# Mutating a minibinder against a LytR/AlgR family response regulator

Target, a LytR/AlgR family response regulator from Coriobacteriia: MKLSIQTDEDLTETEVLIRCVEVDEHIAAIVATLRIHDRRIVGKHDGTSVMVPAGDVLYFESVDRHTFAYTAGSVLEVTFSISDLAQRLEGSAFVYAAKGCLINLCRVTSLRPYVGGRLLALLDNGEEVVVSRRYAKDIKQCLGV

Starting minibinder, 63 residues: GNIEIEIRLPIANPEELISQLRMVLNLLFQILKIAKESGSPEEDIEQVKEAKKYVRKLLKEAQ

Here is the predicted structure of the unmutated complex.
Amino acid sequence: MKLSIQTDEDLTETEVLIRCVEVDEHIAAIVATLRIHDRRIVGKHDGTSVMVPAGDVLYFESVDRHTFAYTAGSVLEVTFSISDLAQRLEGSAFVYAAKGCLINLCRVTSLRPYVGGRLLALLDNGEEVVVSRRYAKDIKQCLGV
Amino acid sequence: GNIEIEIRLPIANPEELISQLRMVLNLLFQILKIAKESGSPEEDIEQVKEAKKYVRKLLKEAQ
Repeated sequence: MKLSIQTDEDLTETEVLIRCVEVDEHIAAIVATLRIHDRRIVGKHDGTSVMVPAGDVLYFESVDRHTFAYTAGSVLEVTFSISDLAQRLEGSAFVYAAKGCLINLCRVTSLRPYVGGRLLALLDNGEEVVVSRRYAKDIKQCLGV
Repeated sequence: GNIEIEIRLPIANPEELISQLRMVLNLLFQILKIAKESGSPEEDIEQVKEAKKYVRKLLKEAQ
């Protein structure tokens, strides 16, 4: 595999060029990831329906059978379960941090060890999320640590 | 591998640049996942990891 990233003054939008012998399921999955970038999350804040880009969500958490999307500025209640969101956001940077938590790896700035084989994930808004032992290895591998 | 991926980024205002770098980082997460699942050579996996590190550096500088 050959991978290059560069800037270009003459472009108005990001270009992704994929050269391959054939388009298989792996190439199709890479292409599908580009479409997830524009995906939106619908939730409620104080009874009002709100729509946010998925990239604005730092993490989803289930509390007492209610699912919440946490953004830098607000908390939204969403109607999907954590498992539904994981399936709908497959191919994105959302991964399980715990059974009831999906974390956006694009918003993680650092990881540090925590007791019992867990991790603390520092988000770019200053919040920390505990990564359970079950998911710690996978998150380290995704982040390349 | 027989796969070549070229990512070309526009020079944009800070807000647009952050959004595009996050898109590229998301793409690199997916590429890394696929490379590991398909048993790609360690050199390919390391190449993707270095690209992710580079994009994270650019994000930090843009923020």

The binder's strand lies between two target strands, pairing with Lys2–Asp8 on one side and Glu15–Arg19 on the other. Its first helix meets target Ile30, Leu34 and His37 and a patch around Leu105 and Cys106. Its second helix reaches target Met1, Leu3, Ile5 and Cys142. All structures here are computed, and every effect on binding is an estimate that no experiment has tested.

## E6D and L32I

With E6D and L32I, predicted affinity is essentially unchanged, so the starting design stays. Binder Asp6 keeps its backbone pairing with target Leu17, while its side-chain hydrogen bond moves from target Gln6 to Ser4. Binder Leu32 only grazes target Gln141 and Cys142, so isoleucine has little contact to lose.

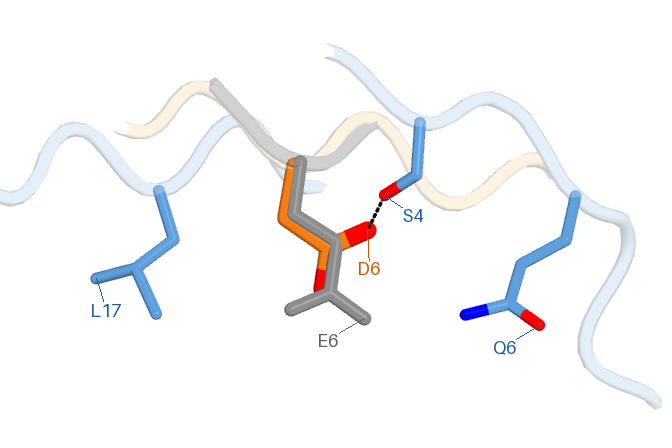
E6D, with the old side chain in gray, the new one in orange and target Ser4, Gln6 and Leu17 in blue. These views use one predicted model apiece and draw its polar contacts as dashes; the text goes by what most predictions agree on, which may be fewer bonds.

## I7R and K52R

Predicted affinity falls sharply with I7R and K52R, and both are dropped. The mutant cannot be placed reliably on the target. Originally, binder Ile7 rests against target Ile5, and binder Lys52 hydrogen-bonds to the backbone of target Cys142. Burying a charge at position 7 is a plausible cause, though K52R may contribute.

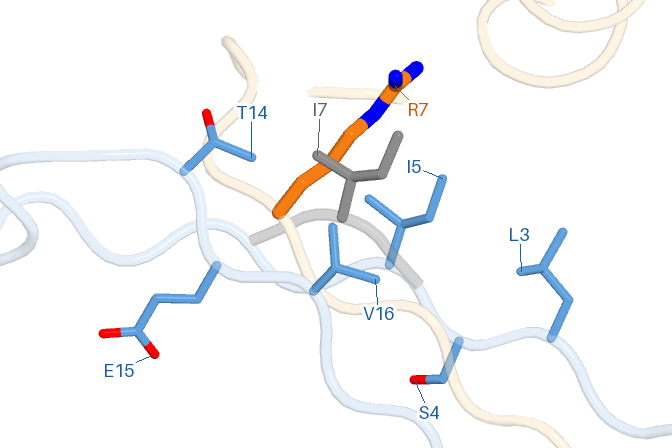
I7R among target Leu3, Ile5, Thr14 and Val16.

## L9I and N26S

L9I and N26S raise predicted affinity and are carried forward. Binder Ile9 retains the backbone pairing but leans on target Ile5 instead of Thr14, and binder Ile11 gains a backbone hydrogen bond to target Asp8. Beta-branched isoleucine favors strands, which may help. Binder Ser26 gives up asparagine's hydrogen bond to the backbone of target Ala93; its separate effect is unknown.

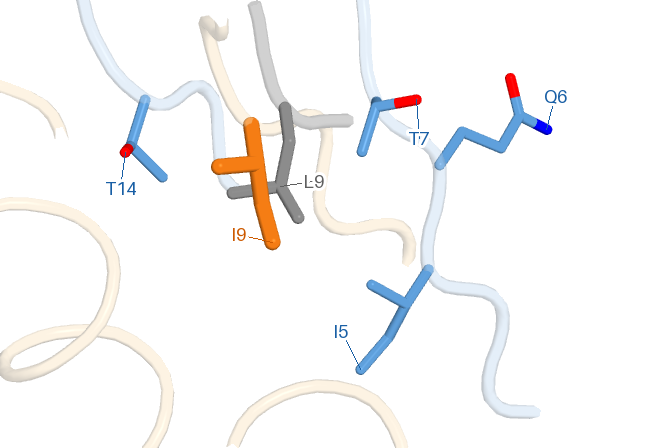
L9I beside target Ile5, Gln6, Thr7 and Thr14.

## G1L, I5W, L27V and L58N

Combining G1L, I5W, L27V and L58N causes a large fall in predicted affinity, and none is kept. No dependable complex emerges. Beforehand, binder Ile5 touches target Leu3, and binder Leu27 sits among target Val16, Ile30, Thr33 and Leu34, while the other two positions make only slight contact. Tryptophan may overcrowd the interface, but the cause is not isolated.

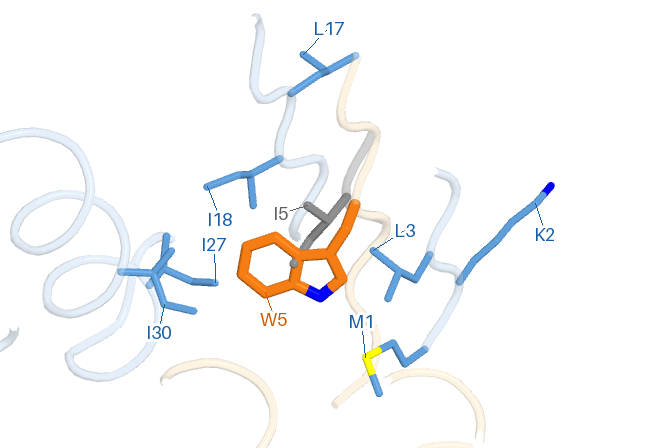
I5W among target Met1, Leu3, Ile18, Ile27 and Ile30.

## I5V and P10A

Predicted affinity holds level with I5V and P10A, leaving the best design so far in place. Binder Val5 preserves the pairing and the contact with target Leu3, suggesting that a smaller branched residue suffices. Binder Ala10 loses proline's contact with target Thr12 but gains a backbone hydrogen bond to target Thr14.

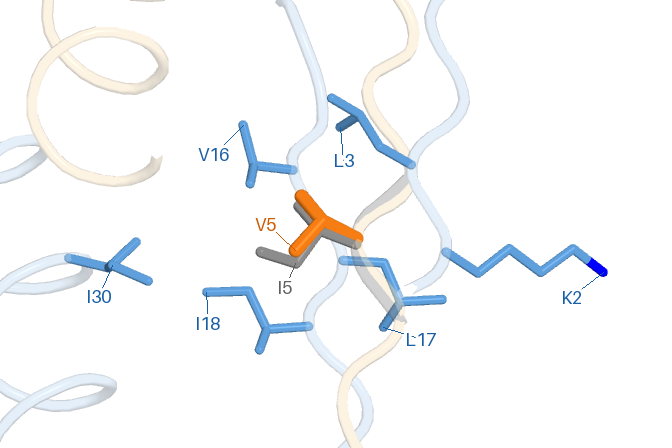
I5V near target Leu3, Val16, Ile18 and Ile30.

## E6L and I11T

E6L and I11T make no clear difference to predicted affinity and are set aside. Binder Leu6 lies across target Ser4 and Gln6, while binder Thr11 keeps contact with target Thr7 but loses Glu9. Both retain their backbone hydrogen bonds, which may matter more here than side-chain identity.

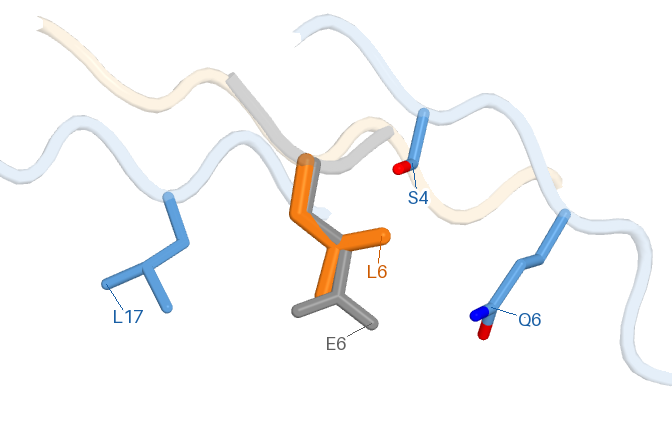
E6L alongside target Ser4, Gln6 and Leu17.

## E6N, P10A, S19D and F29M

Predicted affinity rises with E6N, P10A, S19D and F29M, giving a new best design so far. Binder Asn6 adds a hydrogen bond to target Ser4. Binder Ala10, which has the backbone NH that proline lacks, bonds to target Thr14, and binder Asp19 adds a bond from its backbone to target His37. Binder Met29 keeps target Leu105 from phenylalanine's broader patch. The added polar contacts may explain the gain, but no single mutation can be credited.

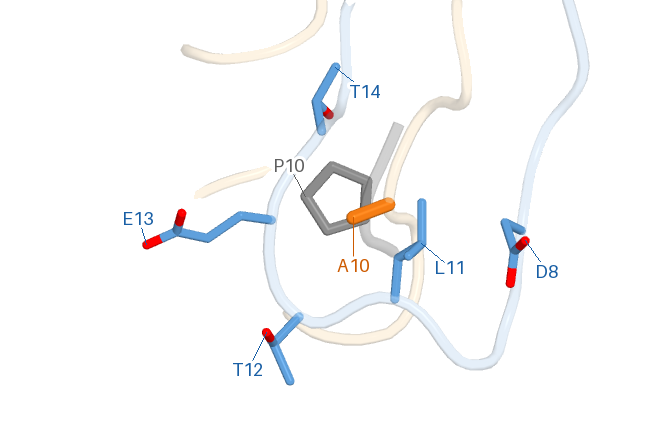
P10A beside target Leu11, Thr12, Glu13 and Thr14.

## S26Y and A51F

S26Y and A51F lower predicted affinity and are discarded. Both replace small residues that only brush the target. Binder Tyr26 now presses against target Thr33, Ala93, Leu105 and Cys106, and binder Phe51 against target Leu3, Ser4 and Ile5. However, binder Arg22 and Leu25 lose contact with target Cys106, suggesting that the rings displace useful packing.

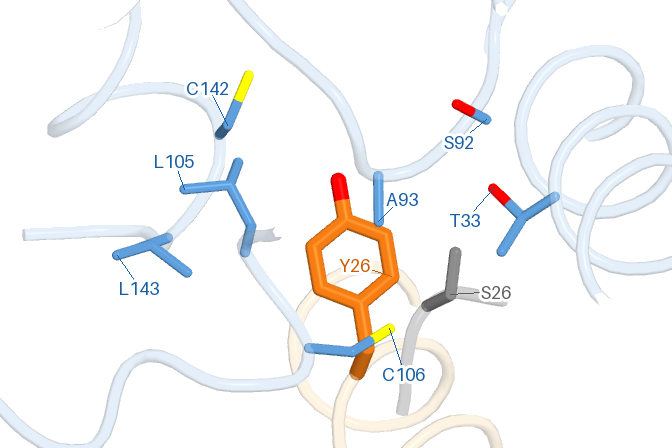
S26Y among target Thr33, Ala93, Leu105 and Cys106.

## I5Y and Y54E

For I5Y with Y54E, predicted affinity falls steeply, and neither is retained. Binder Tyr5 leaves target Leu3 for Met1, Cys20 and Ile27 and loses its backbone bond to target Ser4. Binder Glu54 fails to replace tyrosine's contact with target Ile5. Disturbed strand pairing and lost hydrophobic cover could both contribute.

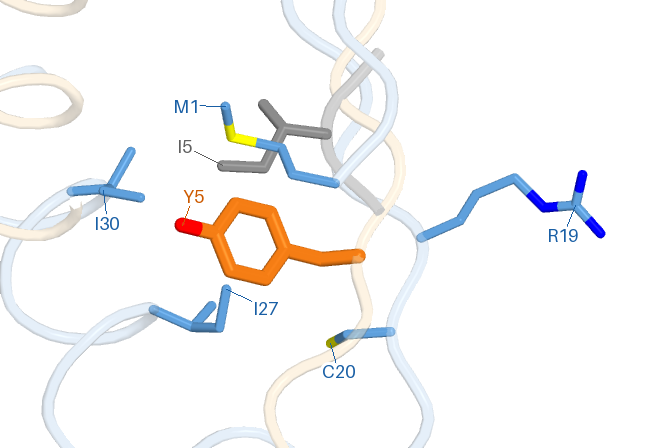
I5Y near target Met1, Cys20 and Ile27, with the old binder laid onto the new pose.

## E4F, I5R, L25I and L32I

The E4F, I5R, L25I and L32I mutant shows a large fall in predicted affinity and is rejected. Its placement is too uncertain to read contacts from. Phenylalanine cannot reproduce binder Glu4's salt bridge to target Arg19, and arginine puts a charge where binder Ile5 meets target Leu3. Either could be costly, and the helix mutations cannot be excluded.

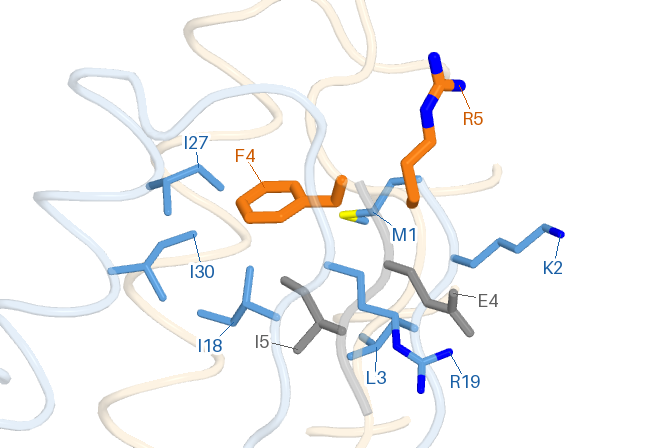
I5R and E4F near target Lys2, Leu3, Ile18 and Arg19, with the mutant laid onto the earlier design's pose.

## I11T and S38R

I11T and S38R leave predicted affinity about where it is, so neither is adopted. Binder Thr11 adds hydrogen bonds to the backbone of target Asp8 and Glu9, while binder Arg38 trades serine's hydrogen bond to target His26 for simple contact. The new bonds bring no evident net benefit, perhaps because water competes for them.

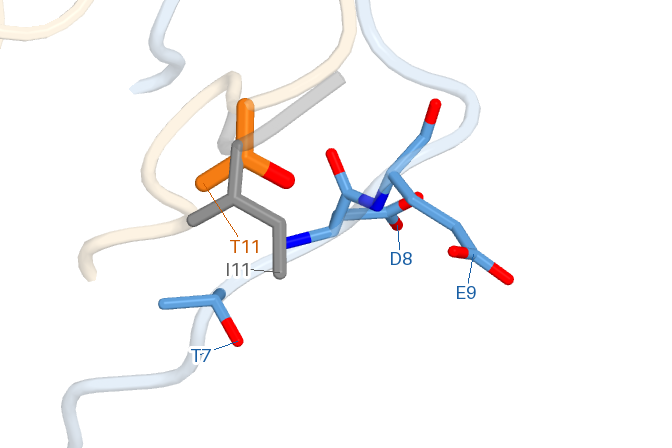
I11T next to target Thr7, Asp8 and Glu9.

## I3M and K52M

With I3M and K52M, predicted affinity rises, and both join the best design so far. Binder Met3 keeps the contact with target Ile27 and also reaches Ile18 and Ile30. Binder Met52 exchanges lysine's hydrogen bonds for packing against target Leu143, whose backbone now bonds to binder Arg56. Flexible, nonpolar methionine plausibly suits both sites.

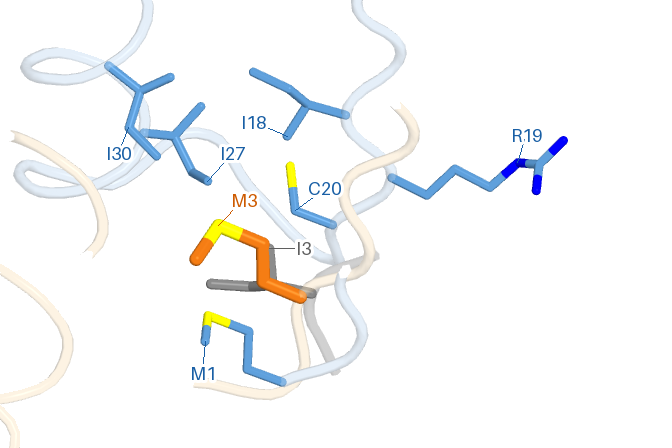
I3M among target Ile18, Ile27 and Ile30.

## M29E and V48L

M29E and V48L send predicted affinity far down and are dropped. Binder Met29 touches target Leu105 and Cys106, whereas Glu29 finds no lasting partner. Binder position 48 shifts from target Leu3 to Met1. A carboxylate facing a nonpolar patch is a likely penalty, although the larger Leu48 may also interfere.

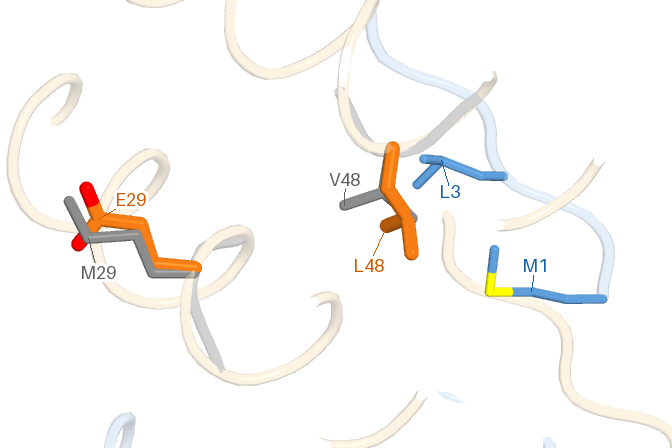
M29E and V48L with target Met1 and Leu3, the old binder laid onto the new pose.

## M23L and L27V

Predicted affinity rises with M23L and L27V, and both are kept. Binder Leu23 retains target Leu34 and His37 but loses Thr14; binder Val27 retains target Leu34 but loses Val16 and Ile30. These contacts do not explain the gain. Valine is evidently acceptable here, although L27V also appears in the rejected mutant containing I5W.

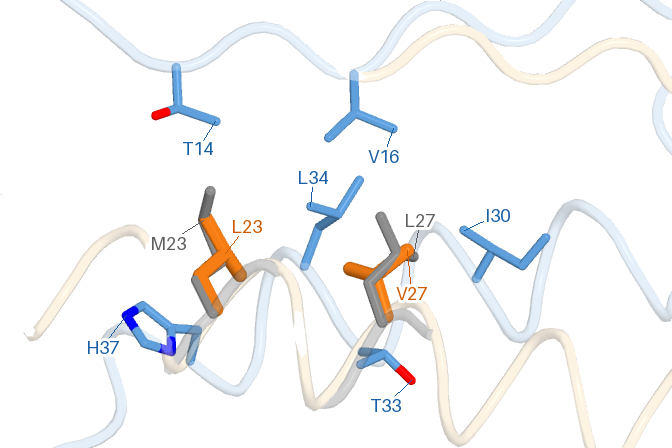
L27V and M23L near target Thr14, Val16, Ile30, Leu34 and His37.

## L28N and L58V

A steep fall in predicted affinity follows L28N and L58V, so both leucines stay. Binder Asn28 hardly reaches target Leu3, where leucine sits firmly, and Val58 loses a faint contact with target Thr7. The binder shifts and its strand changes register, with its Ile7 replacing Met3 opposite target Lys2. The leucines may support the core that aligns the strand.

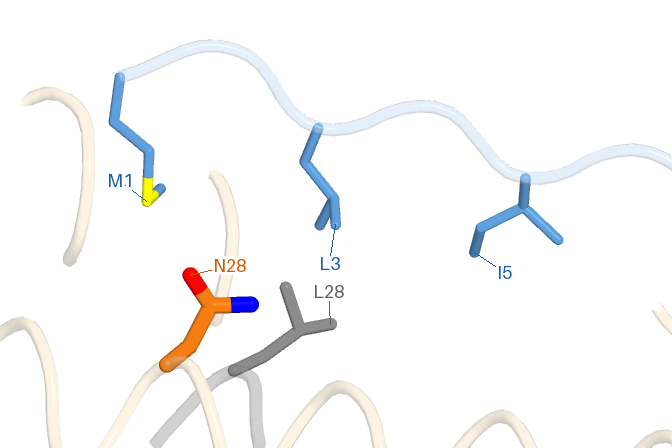
L28N beside target Met1, Leu3 and Ile5.

## D19Q and Q30H

D19Q and Q30H greatly lower predicted affinity and are not kept. Binder Gln19 loses aspartate's hydrogen bond to target His37. Binder His30 leaves target Ala29 and Ile30 to bond with Thr33 and the backbone of Gly91. The new bonds apparently fail to make up for the lost contacts, though either mutation could be responsible.

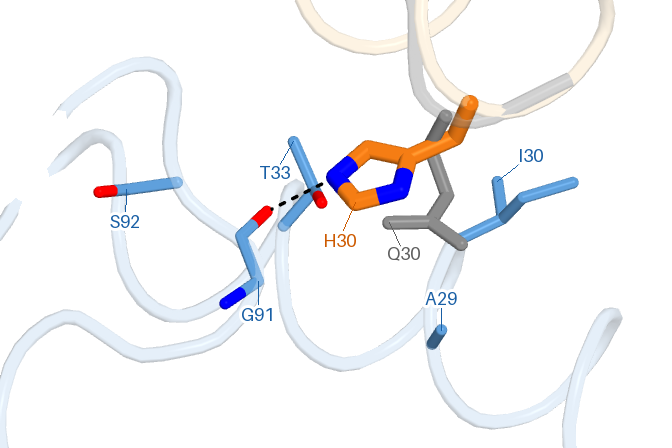
Q30H among target Ala29, Ile30, Thr33 and Gly91.

## The resulting design

The best design overall carries I3M, E6N, L9I, P10A, S19D, M23L, N26S, L27V, F29M and K52M. Its predicted affinity is far above the starting design's, and its interface is modeled with confidence.

Final sequence: GNMEINIRIAIANPEELIDQLRLVLSVLMQILKIAKESGSPEEDIEQVKEAMKYVRKLLKEAQ

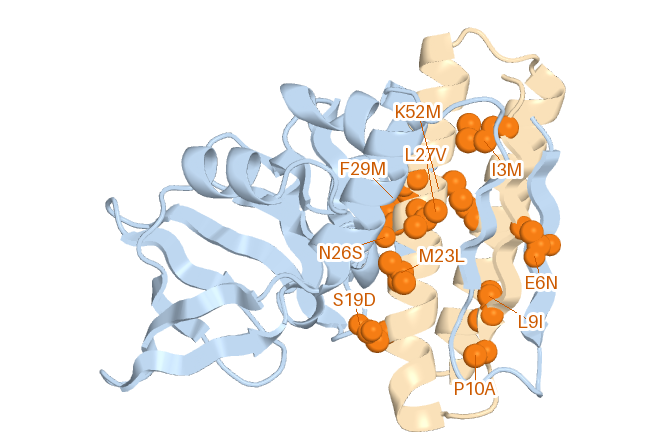
The whole final complex, with the target in pale blue, the binder in pale orange and side chains that differ from the start as orange spheres.

## What this target wants from a binder

The predictions favor a strand paired on both edges, with aliphatic side chains facing the target's hydrophobic residues: methionine at binder position 3, isoleucine or valine at 5, and isoleucine at 7 and 9. On the other face, binder Glu4 forms a salt bridge with target Arg19, and binder Arg8 with target Asp8 and Glu15. Binder positions 6, 10 and 11 tolerate some variety.

On the binder's helices, the favored set is largely nonpolar: Leu23 and Val27 against target Leu34, Leu28 and Val48 against target Leu3, Met29 against target Leu105, Met52 against target Leu143, and Tyr54 against target Ile5. Binder Asp19, bonded to target His37, a small Ser26 and Gln30 complete it.

The predictions disfavor aromatics at binder position 5, large rings at 26 and 51 together, charges at 5, 7, 29 or 54, asparagine at 28, and Gln19 combined with His30. Each of these warnings comes from combined mutations, so its attribution to any one position remains an inference.